Researcher: The target is the dipeptidase PepE from Enterobacteriaceae, possibly only one domain of it, and the binder is a nanobody. The site is mixed: leucine, proline and alanine side chains lie beside charged residues and exposed backbone. How can one small surface satisfy both?
Target sequence: MELLLLSNSTLPGKAWLEHALPLIANQLNGRRSAVFIPFAGVTQTWDEYTDKTAEVLAPLGINVTGIHRVADPLAAIEKAEIIIVGGGNTFQLLKESRERGLLAPMADRVKRGALYIGWSARSERAHV
Starting nanobody: QVQLQESGGGLVQAGGSLRLSCAASGIIVSRVIGAWYRQTPGKQRERIAIIFPGGQKFYVDSVKGRFTISRDDAKNTMYLQMNSLIPEDTAVYYCNLARLSGDGTSTFWGRGTQVTVSS

Structure prediction before any mutation:
């Protein structure tokens, strides 16, 4: 099980997530395909959040697909090498993810070797 | 206007070495994320090495220990030293530079250079 949990999404003098890119690169180990869970986003649309995430991760060679855009989310999770959960409103994130049946499939995929990446606006940690 | 030119590719026997160069203009190599990709027919382009402005370097397992990414700030050039080459390294190699800003990411690609490793 491989987890990368980021306590901040931005540092002074750097672009959004820029500080995290070396940390992500260190754990990628050839992974390229990612699904993005945008449901915590409340200050921008889920499409905008997904596009911003894809753009910032493009230098790492990661292809990002927003889970809300796919016809078969469970199949997308099953195929994903990387699962990315954007920070924001945690209540909305859990509500939307539960309603779509995504919680167990995502946990199971991470147990089977997908890299989990998550961030928040505050210093929060999760352990394996 | 940003221009990237790869050079140093060619035909080499297995066990040999090559050094690829990516000369850049219109962008400062030391201030951006640099990477080398390779692509074989029918497969997706794979990033094999990356270097950050702070000097951190990362490699995929298939090239780790054999390939080294580096840059020369005075020449504004990024390099890939490839040692102990094997036929599976045969591919088109591309240099890639990415500049992040508060509003987005600008990404630039070279045209690619062929590396062929014969057994």
């Amino acid at each position: 099980m491989e987890l990368l949990l980021l306590s901040n999404s931005t540092l002074p003098g750097k672009a959004w997530l820029e500080h995290a890119l070396p940390l992500i690169a260190n754990q990628l180990n050839g992974r390229r395909s990612a699904v993005f869970i945008p449901f915590a986003g409340v200050t921008q649309t889920w499409d905008e959040y997904t596009d911003k995430t894809a753009e910032v991760l493009a230098p790492l060679g990661i292809n990002v697909t927003g889970i809300h855009r796919v016809a078969d989310p469970l199949a997308a999770i099953e195929k994903a090498e990387i699962i990315i959960v954007g920070g924001g409103n945690t209540f909305q994130l859990l509500k939307e993810s539960r309603e779509r049946g995504l919680l167990a499939p995502m946990a199971d995929r991470v147990k089977r070797g997908a890299l989990y990446i998550g961030w928040s606006a505050r210093s929060e940690r999760a352990h394996v | 206007q940003v221009q990237l030119q790869e050079s140093g590719g060619g035909l080499v026997q297995a066990g040999g070495s090559l050094r690829l160069s990516c000369a850049a203009s219109g962008i400062i190599v030391s201030r951006v994320i640099g990477a080398w990709y390779r692509q074989t027919p029918g497969k997706q382009r794979e990033r094999i090495a990356i270097i950050f402005p702070g000097g951190q370097k990362f490699y995929v397992d298939s090239v780790k220990g054999r390939f080294t990414i580096s840059r020369d700030d005075a020449k504004n050039t990024m390099y890939l030293q490839m040692n102990s080459l094997i036929p599976e390294d045969t591919a088109v190699y591309y240099c890639n530079l990415a500049r992040l800003s508060g509003d987005g990411t600008s990404t630039f690609w070279g045209r690619g250079t062929q590396v062929t490793v014969s057994s």

Modeller: It has to bury the greasy part without stranding polar groups. In the starting model, binder Phe52 and Phe58, in the second binding loop (CDR2), cover target Leu21, Pro22 and Ala25. Leu100, in the third loop (CDR3), rests on target Glu18 and Leu21. Thr105, also in CDR3, bonds to the backbone of target Glu55. Framework residues Tyr37 and Arg47 reach the backbone of target Gly61 and Leu60. Numbering runs sequentially along each chain. The structures and the direction of every binding change are computed, and no measurement has confirmed them.

Researcher: The first step makes three replacements together: G54E in CDR2, with S101R and G102D in CDR3. Before the change, Gly54 and Gly102 have no steady target contact, and Ser101 only grazes target Ala15. What happens?

Modeller: The trio is predicted to improve binding, so all three replacements carry forward. Glu54 now forms a salt bridge with target Lys14, a contact glycine cannot make. Asp102 comes lightly against target Lys14, Ala15 and Trp16, while Arg101 touches Ala15 no more than serine did. Acidic side chains near a lysine probably help, but the three arrive together and the gain can't be divided among them.

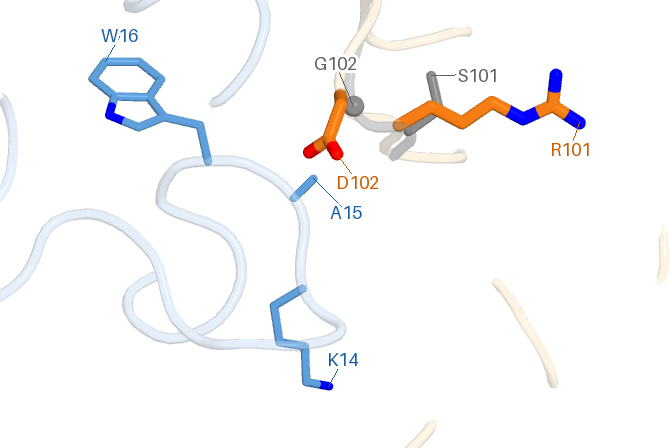
S101R and G102D in orange, with the old side chains in gray and target Lys14, Ala15 and Trp16 in blue. The close-ups each come from a single predicted structure, whose polar contacts are dashed; the description keeps to bonds found in a majority of the models.

Researcher: From that running best, S106L puts a greasy side chain late in CDR3, where serine has no steady target contact. Does leucine find one?

Modeller: It doesn't, yet predicted binding is improved, and Leu106 joins the running best. The neighbouring Thr105 even loses its backbone hydrogen bond to target Glu55. The contacts don't explain this gain. An effect within the binder's own loop is possible, but nothing here shows it.

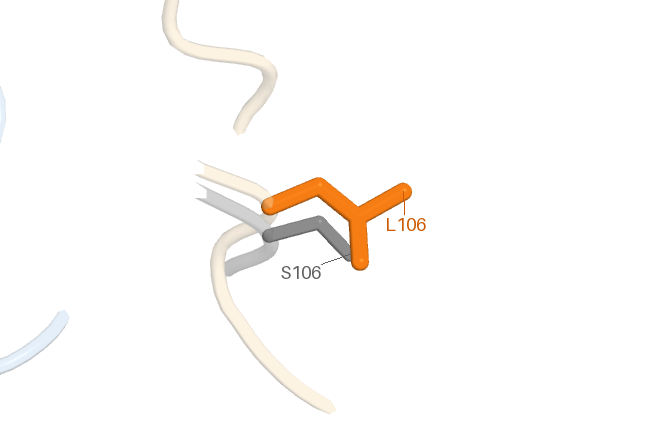
S106L, with no target residue close enough to be drawn.

Researcher: The next step changes three contact residues at once: I33A in CDR1, F58L in CDR2 and L100N in CDR3. Ile33 packs against target Pro59, Phe58 covers Pro22, Ala25 and Asn26, and Leu100 now spans Glu18, Leu21, Val56 and Pro59. What does the site make of smaller or more polar side chains?

Modeller: The combination is predicted to impair binding by a large margin, so the running best stays as it was. The model no longer places the variant reliably, so there are no new contacts to read. Together the replacements remove greasy bulk and an aromatic ring and add a polar amide, which probably weakens the cover over the target's nonpolar patch. Which of the three matters most remains open.

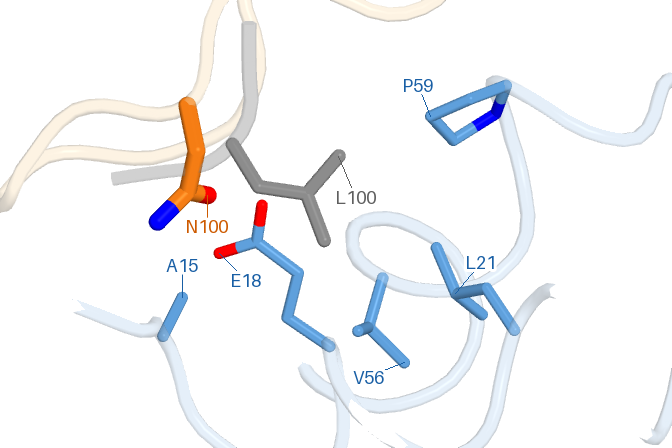
L100N laid onto the earlier design's pose, near target Ala15, Glu18, Leu21, Val56 and Pro59.

Researcher: F52M tests one CDR2 position alone. Phe52 lies on target Leu21, Pro22 and Ala25. Can a flexible, greasy methionine stand in for the ring?

Modeller: The predicted effect is strongly negative, and Phe52 stays. Met52 still reaches Leu21 and Pro22 but gives up Ala25. Elsewhere, Gln44 loses its backbone hydrogen bond to target Arg32, and Leu100 leaves Pro59. Two new hydrogen bonds, from the Asp102 side chain to the backbone of target Trp16 and from the Thr105 backbone to Glu55, don't make up for this. The likely reason is that methionine lacks the broad, flat face of phenylalanine.

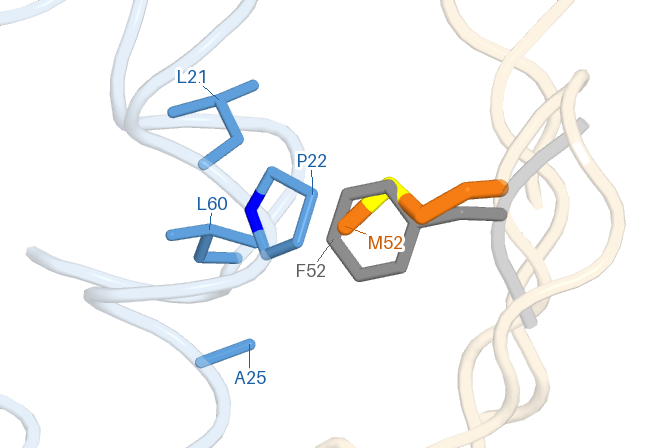
F52M, beside target Leu21, Pro22, Ala25 and Leu60.

Researcher: D102G returns one of the first step's CDR3 positions to glycine. Asp102 only lightly meets target Lys14, Ala15, Trp16 and His127. Is it doing anything?

Modeller: Apparently so: the reversal is expected to reduce affinity, and Asp102 is kept. Gly102 has no steady contact with the target. Losing a negative charge close to Lys14 is a plausible reason. This also suggests that Asp102 contributes within the running best, though it doesn't say how much of the first gain was its own.

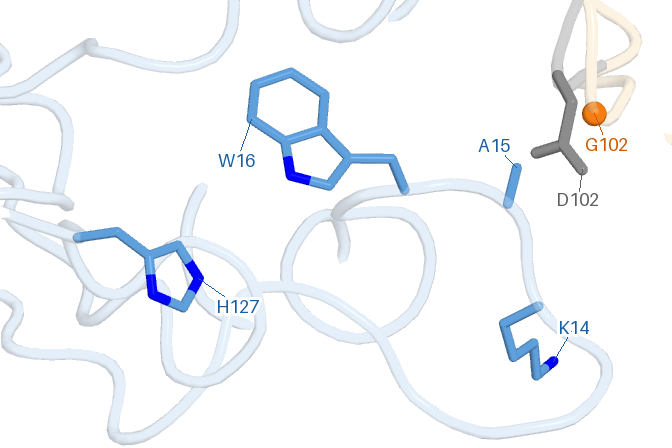
D102G, near target Lys14, Ala15, Trp16 and His127.

Researcher: Q56R stays in CDR2, where Gln56 packs on target Pro22. What does a longer, positively charged side chain do there?

Modeller: It is predicted to be very damaging, and the running best keeps Gln56. Arg56 still packs on Pro22, so the local contact survives. What disappears is the salt bridge between binder Glu54 and target Lys14, along with Leu100's packing on Pro59. The Tyr37 side chain gains a hydrogen bond to the backbone of Pro59, and the Thr105 backbone regains one to Glu55. Perhaps the added positive charge disturbs the nearby Glu54–Lys14 pairing.

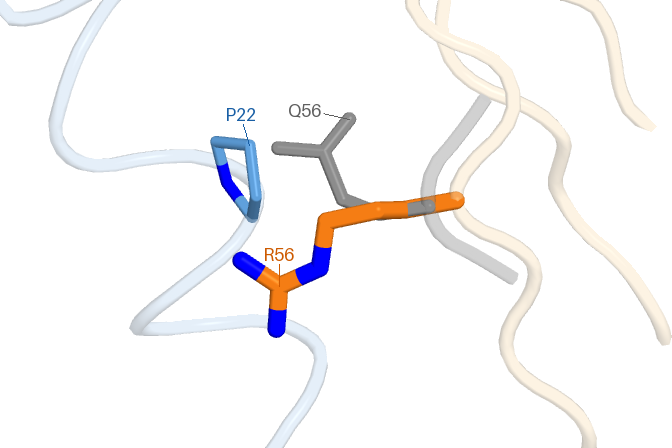
Q56R, against target Pro22.

Researcher: T105L trades polarity for grease in CDR3. The Thr105 side chain hydrogen-bonds to the backbone of target Glu55 and packs on Pro59. Is that bond worth more than extra nonpolar surface?

Modeller: By this prediction, no: the replacement is advantageous, and Leu105 enters the running best. The hydrogen bond goes, but Leu105 packs on both Glu55 and Pro59. Leu100 meanwhile drops its contacts with Leu21 and Pro59. Leucine's larger greasy surface probably suits the proline better than threonine's small, partly polar one.

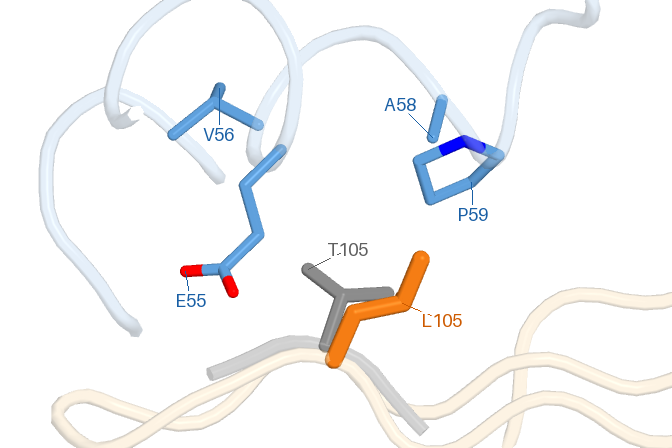
T105L, among target Glu55, Val56, Ala58 and Pro59.

Researcher: Next door in CDR3, Gly104 just brushes target Glu55. G104D gives it an acidic side chain. What follows?

Modeller: Predicted binding is reduced, so glycine remains. Asp104 sits close to Glu55, placing two negative charges near each other, and repulsion is a reasonable inference. Leu100 also shifts, regaining Pro59 but losing Ala15.

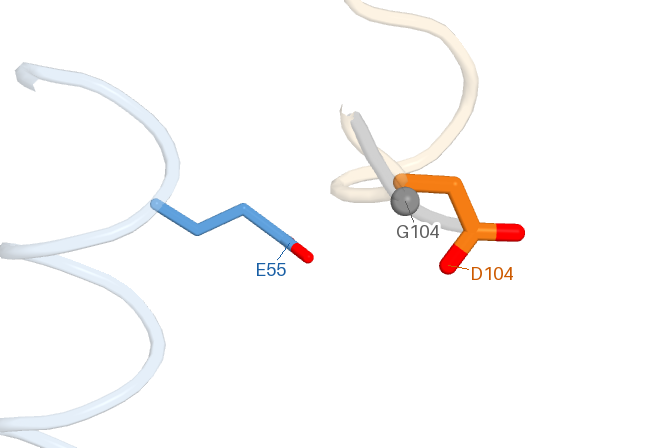
G104D, close to target Glu55.

Researcher: Then G104H asks about the same position without a negative charge. Does histidine fare differently?

Modeller: Not in direction: this replacement is also predicted to impair binding, and Gly104 stays. His104 touches Glu55 as lightly as glycine did. Phe52 gains packing on target Leu60, and binder Asp103 pairs with the binder's own Lys52...  no, that lysine is the target's, since the binder has Phe52: Asp103 forms a salt bridge with target Lys52. Against these gains, Leu100 loses Ala15. Charge repulsion can't account for both replacements, so the shared inference is simply that a side chain is unwelcome where glycine has none.

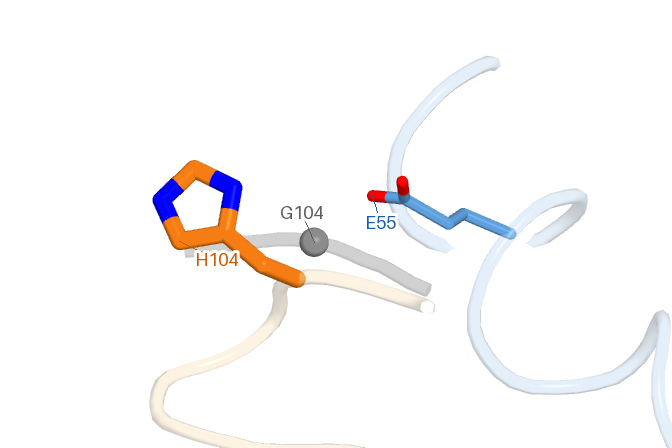
G104H, close to target Glu55.

Researcher: F58Y adds a single hydroxyl to a CDR2 ring that packs on target Pro22, Ala25 and Asn26. Could it gain a hydrogen bond without giving up the packing?

Modeller: In the model it does exactly that, yet it is expected to reduce affinity, and Phe58 is retained. Tyr58 keeps all three packing contacts, and its side chain adds a hydrogen bond to the backbone of Pro22. The contact list therefore doesn't explain the loss. One possibility is the cost of placing a polar group against a largely nonpolar surface.

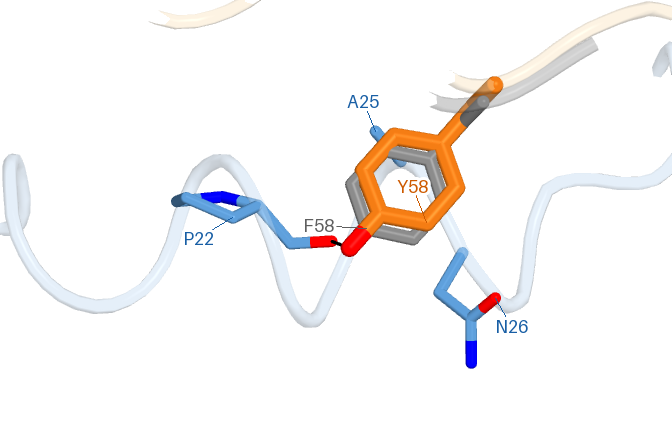
F58Y, beside target Pro22, Ala25 and Asn26.

Researcher: E54R reverses the charge at the CDR2 position that pairs with target Lys14. How much does the sign matter?

Modeller: It seems to matter: the predicted effect is negative, and Glu54 stays in the running best. The salt bridge vanishes, and Arg54 finds no steady target contact. Two positive side chains would be expected to repel, which fits the result. It shows glutamate preferred to arginine here, but doesn't isolate glutamate's advantage over the original glycine.

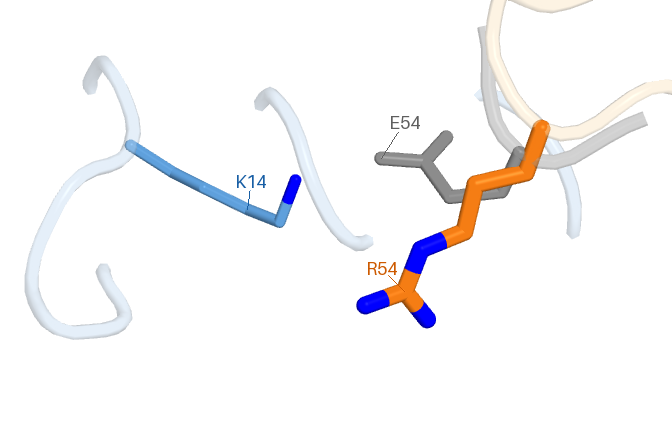
E54R, near target Lys14.

Researcher: R101T removes the arginine introduced in CDR3, which only grazes target Ala15. Is a shorter, uncharged side chain enough?

Modeller: It is predicted to be severely damaging, so Arg101 remains. Thr101 grazes Ala15 just as arginine does, so the listed contacts leave this large loss unexplained. Something about the arginine matters to the prediction, but the model doesn't show what.

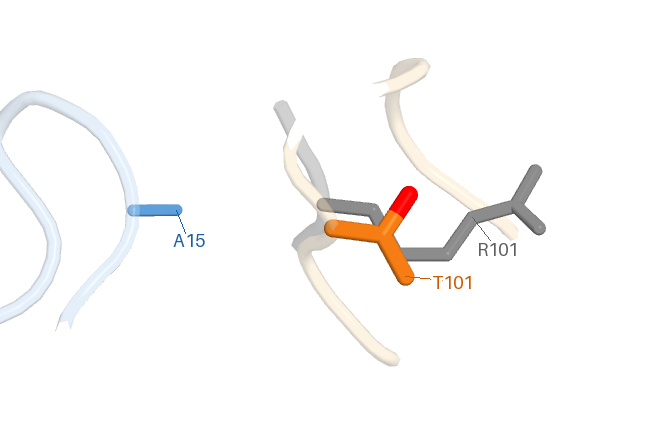
R101T, near target Ala15.

Researcher: Another triple follows: Q56K in CDR2, with R101L and L105K in CDR3. Two positions gain a lysine and one loses its positive charge. What comes of that?

Modeller: Predicted binding is greatly reduced, and none of the three is adopted. The model gives no dependable placement for the variant, so its contacts can't be compared. In the running best, Gln56 packs on target Pro22 and Leu105 on Glu55 and Pro59. Swapping leucine for a charged side chain beside proline is one plausible problem, but the combination doesn't apportion the loss.

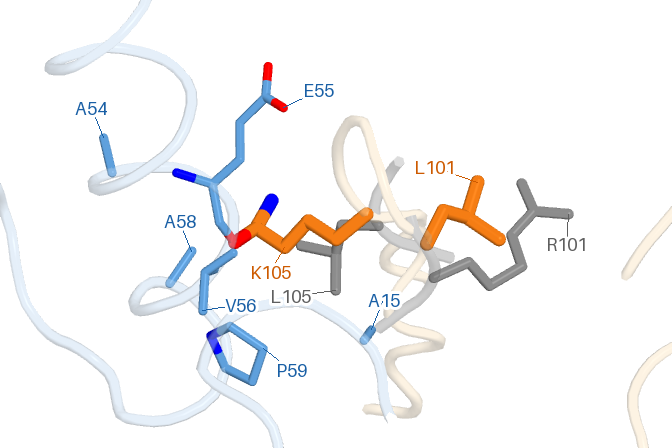
R101L and L105K, around target Ala15, Ala54, Glu55, Val56, Ala58 and Pro59.

Researcher: F52L, L100V and D102L keep things greasy, or make them more so. Phe52 covers target Leu21, Pro22 and Ala25; Leu100 packs on Ala15, Glu18, Glu55 and Val56; Asp102 lightly meets Lys14, Ala15 and Trp16. Is hydrophobicity alone sufficient?

Modeller: Not in this combination, which is predicted to impair binding severely; the running best is unchanged. Again the variant has no trustworthy pose. The set loses an aromatic ring, shortens Leu100 and removes a negative charge near Lys14. Any of these could contribute, and their shares are unknown.

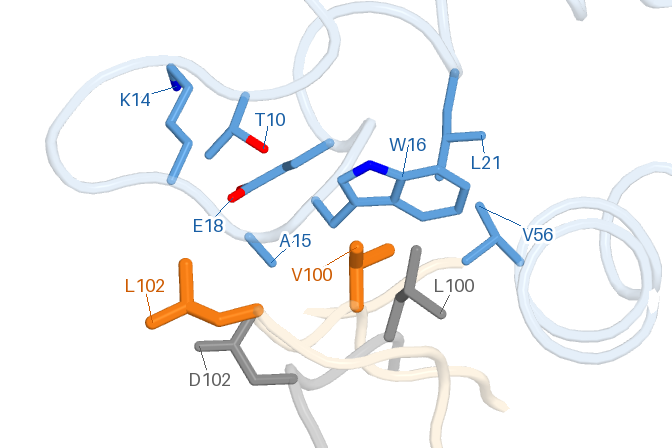
L100V and D102L, around target Thr10, Lys14, Ala15, Trp16, Glu18, Leu21 and Val56.

Researcher: I50M is a gentler exchange in CDR2, one greasy side chain for another. Ile50 packs on target Leu60. Does methionine hold that place?

Modeller: It holds the contact, but is still predicted to impair binding, so Ile50 stays. Met50 packs on Leu60, while nearby Tyr37 loses both its side-chain hydrogen bond to the backbone of target Gly61 and its packing there. Arg47 gains a hydrogen bond to the backbone of Pro59. Methionine's different shape may disturb the neighbouring framework contacts.

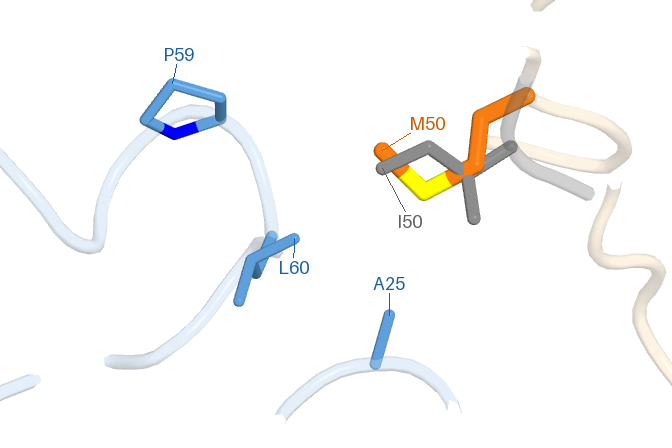
I50M, near target Ala25, Pro59 and Leu60.

Researcher: L105K now stands alone, without the other two replacements that accompanied it earlier. Leu105 packs on target Glu55 and Pro59. Could lysine use the nearby glutamate instead?

Modeller: The model shows no such pairing, and the replacement is predicted to be highly damaging, so Leu105 is kept. Lys105 has no steady target contact. Ile33 also loses Pro59, and Arg47 loses its packing on Leu60, while the binder's Asp61 gains a backbone hydrogen bond to target Asn29. A charged side chain probably replaces leucine's nonpolar packing poorly. This replacement alone is enough for a large predicted loss, though the parts played by Q56K and R101L in the earlier triple stay unresolved.

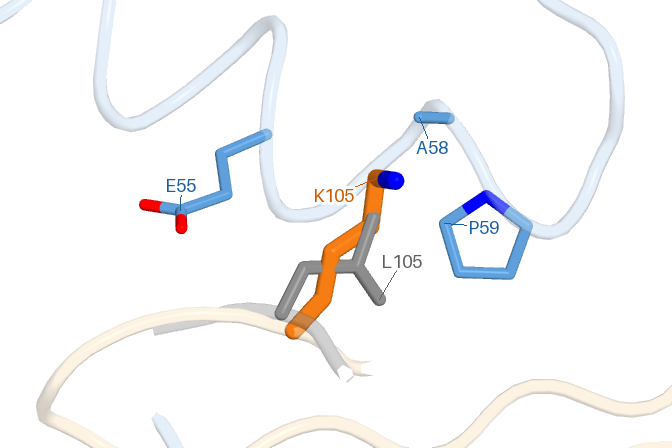
L105K, near target Glu55, Ala58 and Pro59.

Researcher: Where does that leave the running best, and how does it compare with the start?

Modeller: It is the overall best, carrying G54E, S101R, G102D, T105L and S106L, and its predicted binding is far better than the starting design's. Whether it binds in reality is unknown.
Final nanobody: QVQLQESGGGLVQAGGSLRLSCAASGIIVSRVIGAWYRQTPGKQRERIAIIFPEGQKFYVDSVKGRFTISRDDAKNTMYLQMNSLIPEDTAVYYCNLARLRDDGLLTFWGRGTQVTVSS

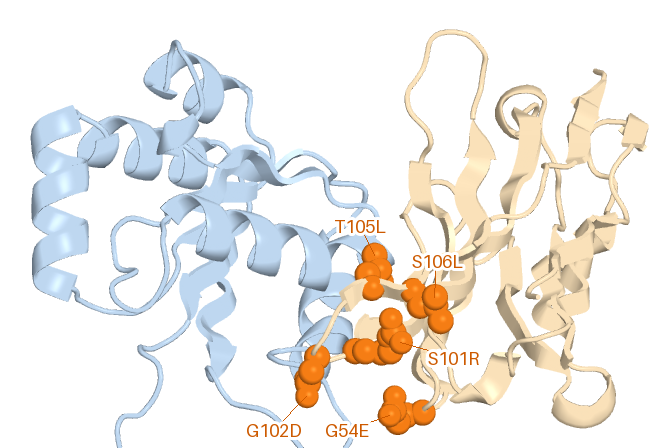
The whole final complex, with the target in pale blue, the binder in pale orange and the side chains that differ from the start as orange spheres.

Researcher: What, then, does this target want from a binder?

Modeller: The predictions favor a greasy center with selected charges around it. Position 52 wants phenylalanine over target Leu21, Pro22 and Ala25; methionine alone is much worse. Position 58 also favors phenylalanine, since even tyrosine, with its extra hydrogen bond, is predicted to lose. Ile50 is preferred to methionine against Leu60, and Leu105 to threonine or lysine against Glu55 and Pro59. Ile33 and Leu100 look worth keeping for their nonpolar packing, but they were changed only in combinations, so that advice is tentative.

Near target Lys14, the predictions favor acidic side chains: glutamate over arginine at 54, and aspartate over glycine at 102. Position 56 favors neutral glutamine over arginine, and 104 favors bare glycine over aspartate or histidine. Arg101 and Leu106 are also favored, for reasons the contacts don't reveal. Tyr37 and Arg47 are best left free to hold the backbone of Gly61 and Leu60. What to avoid is positive charge at 54, 56 or 105, loss of the ring at 52, and the assumption that an added hydrogen bond or a preserved contact guarantees a better prediction.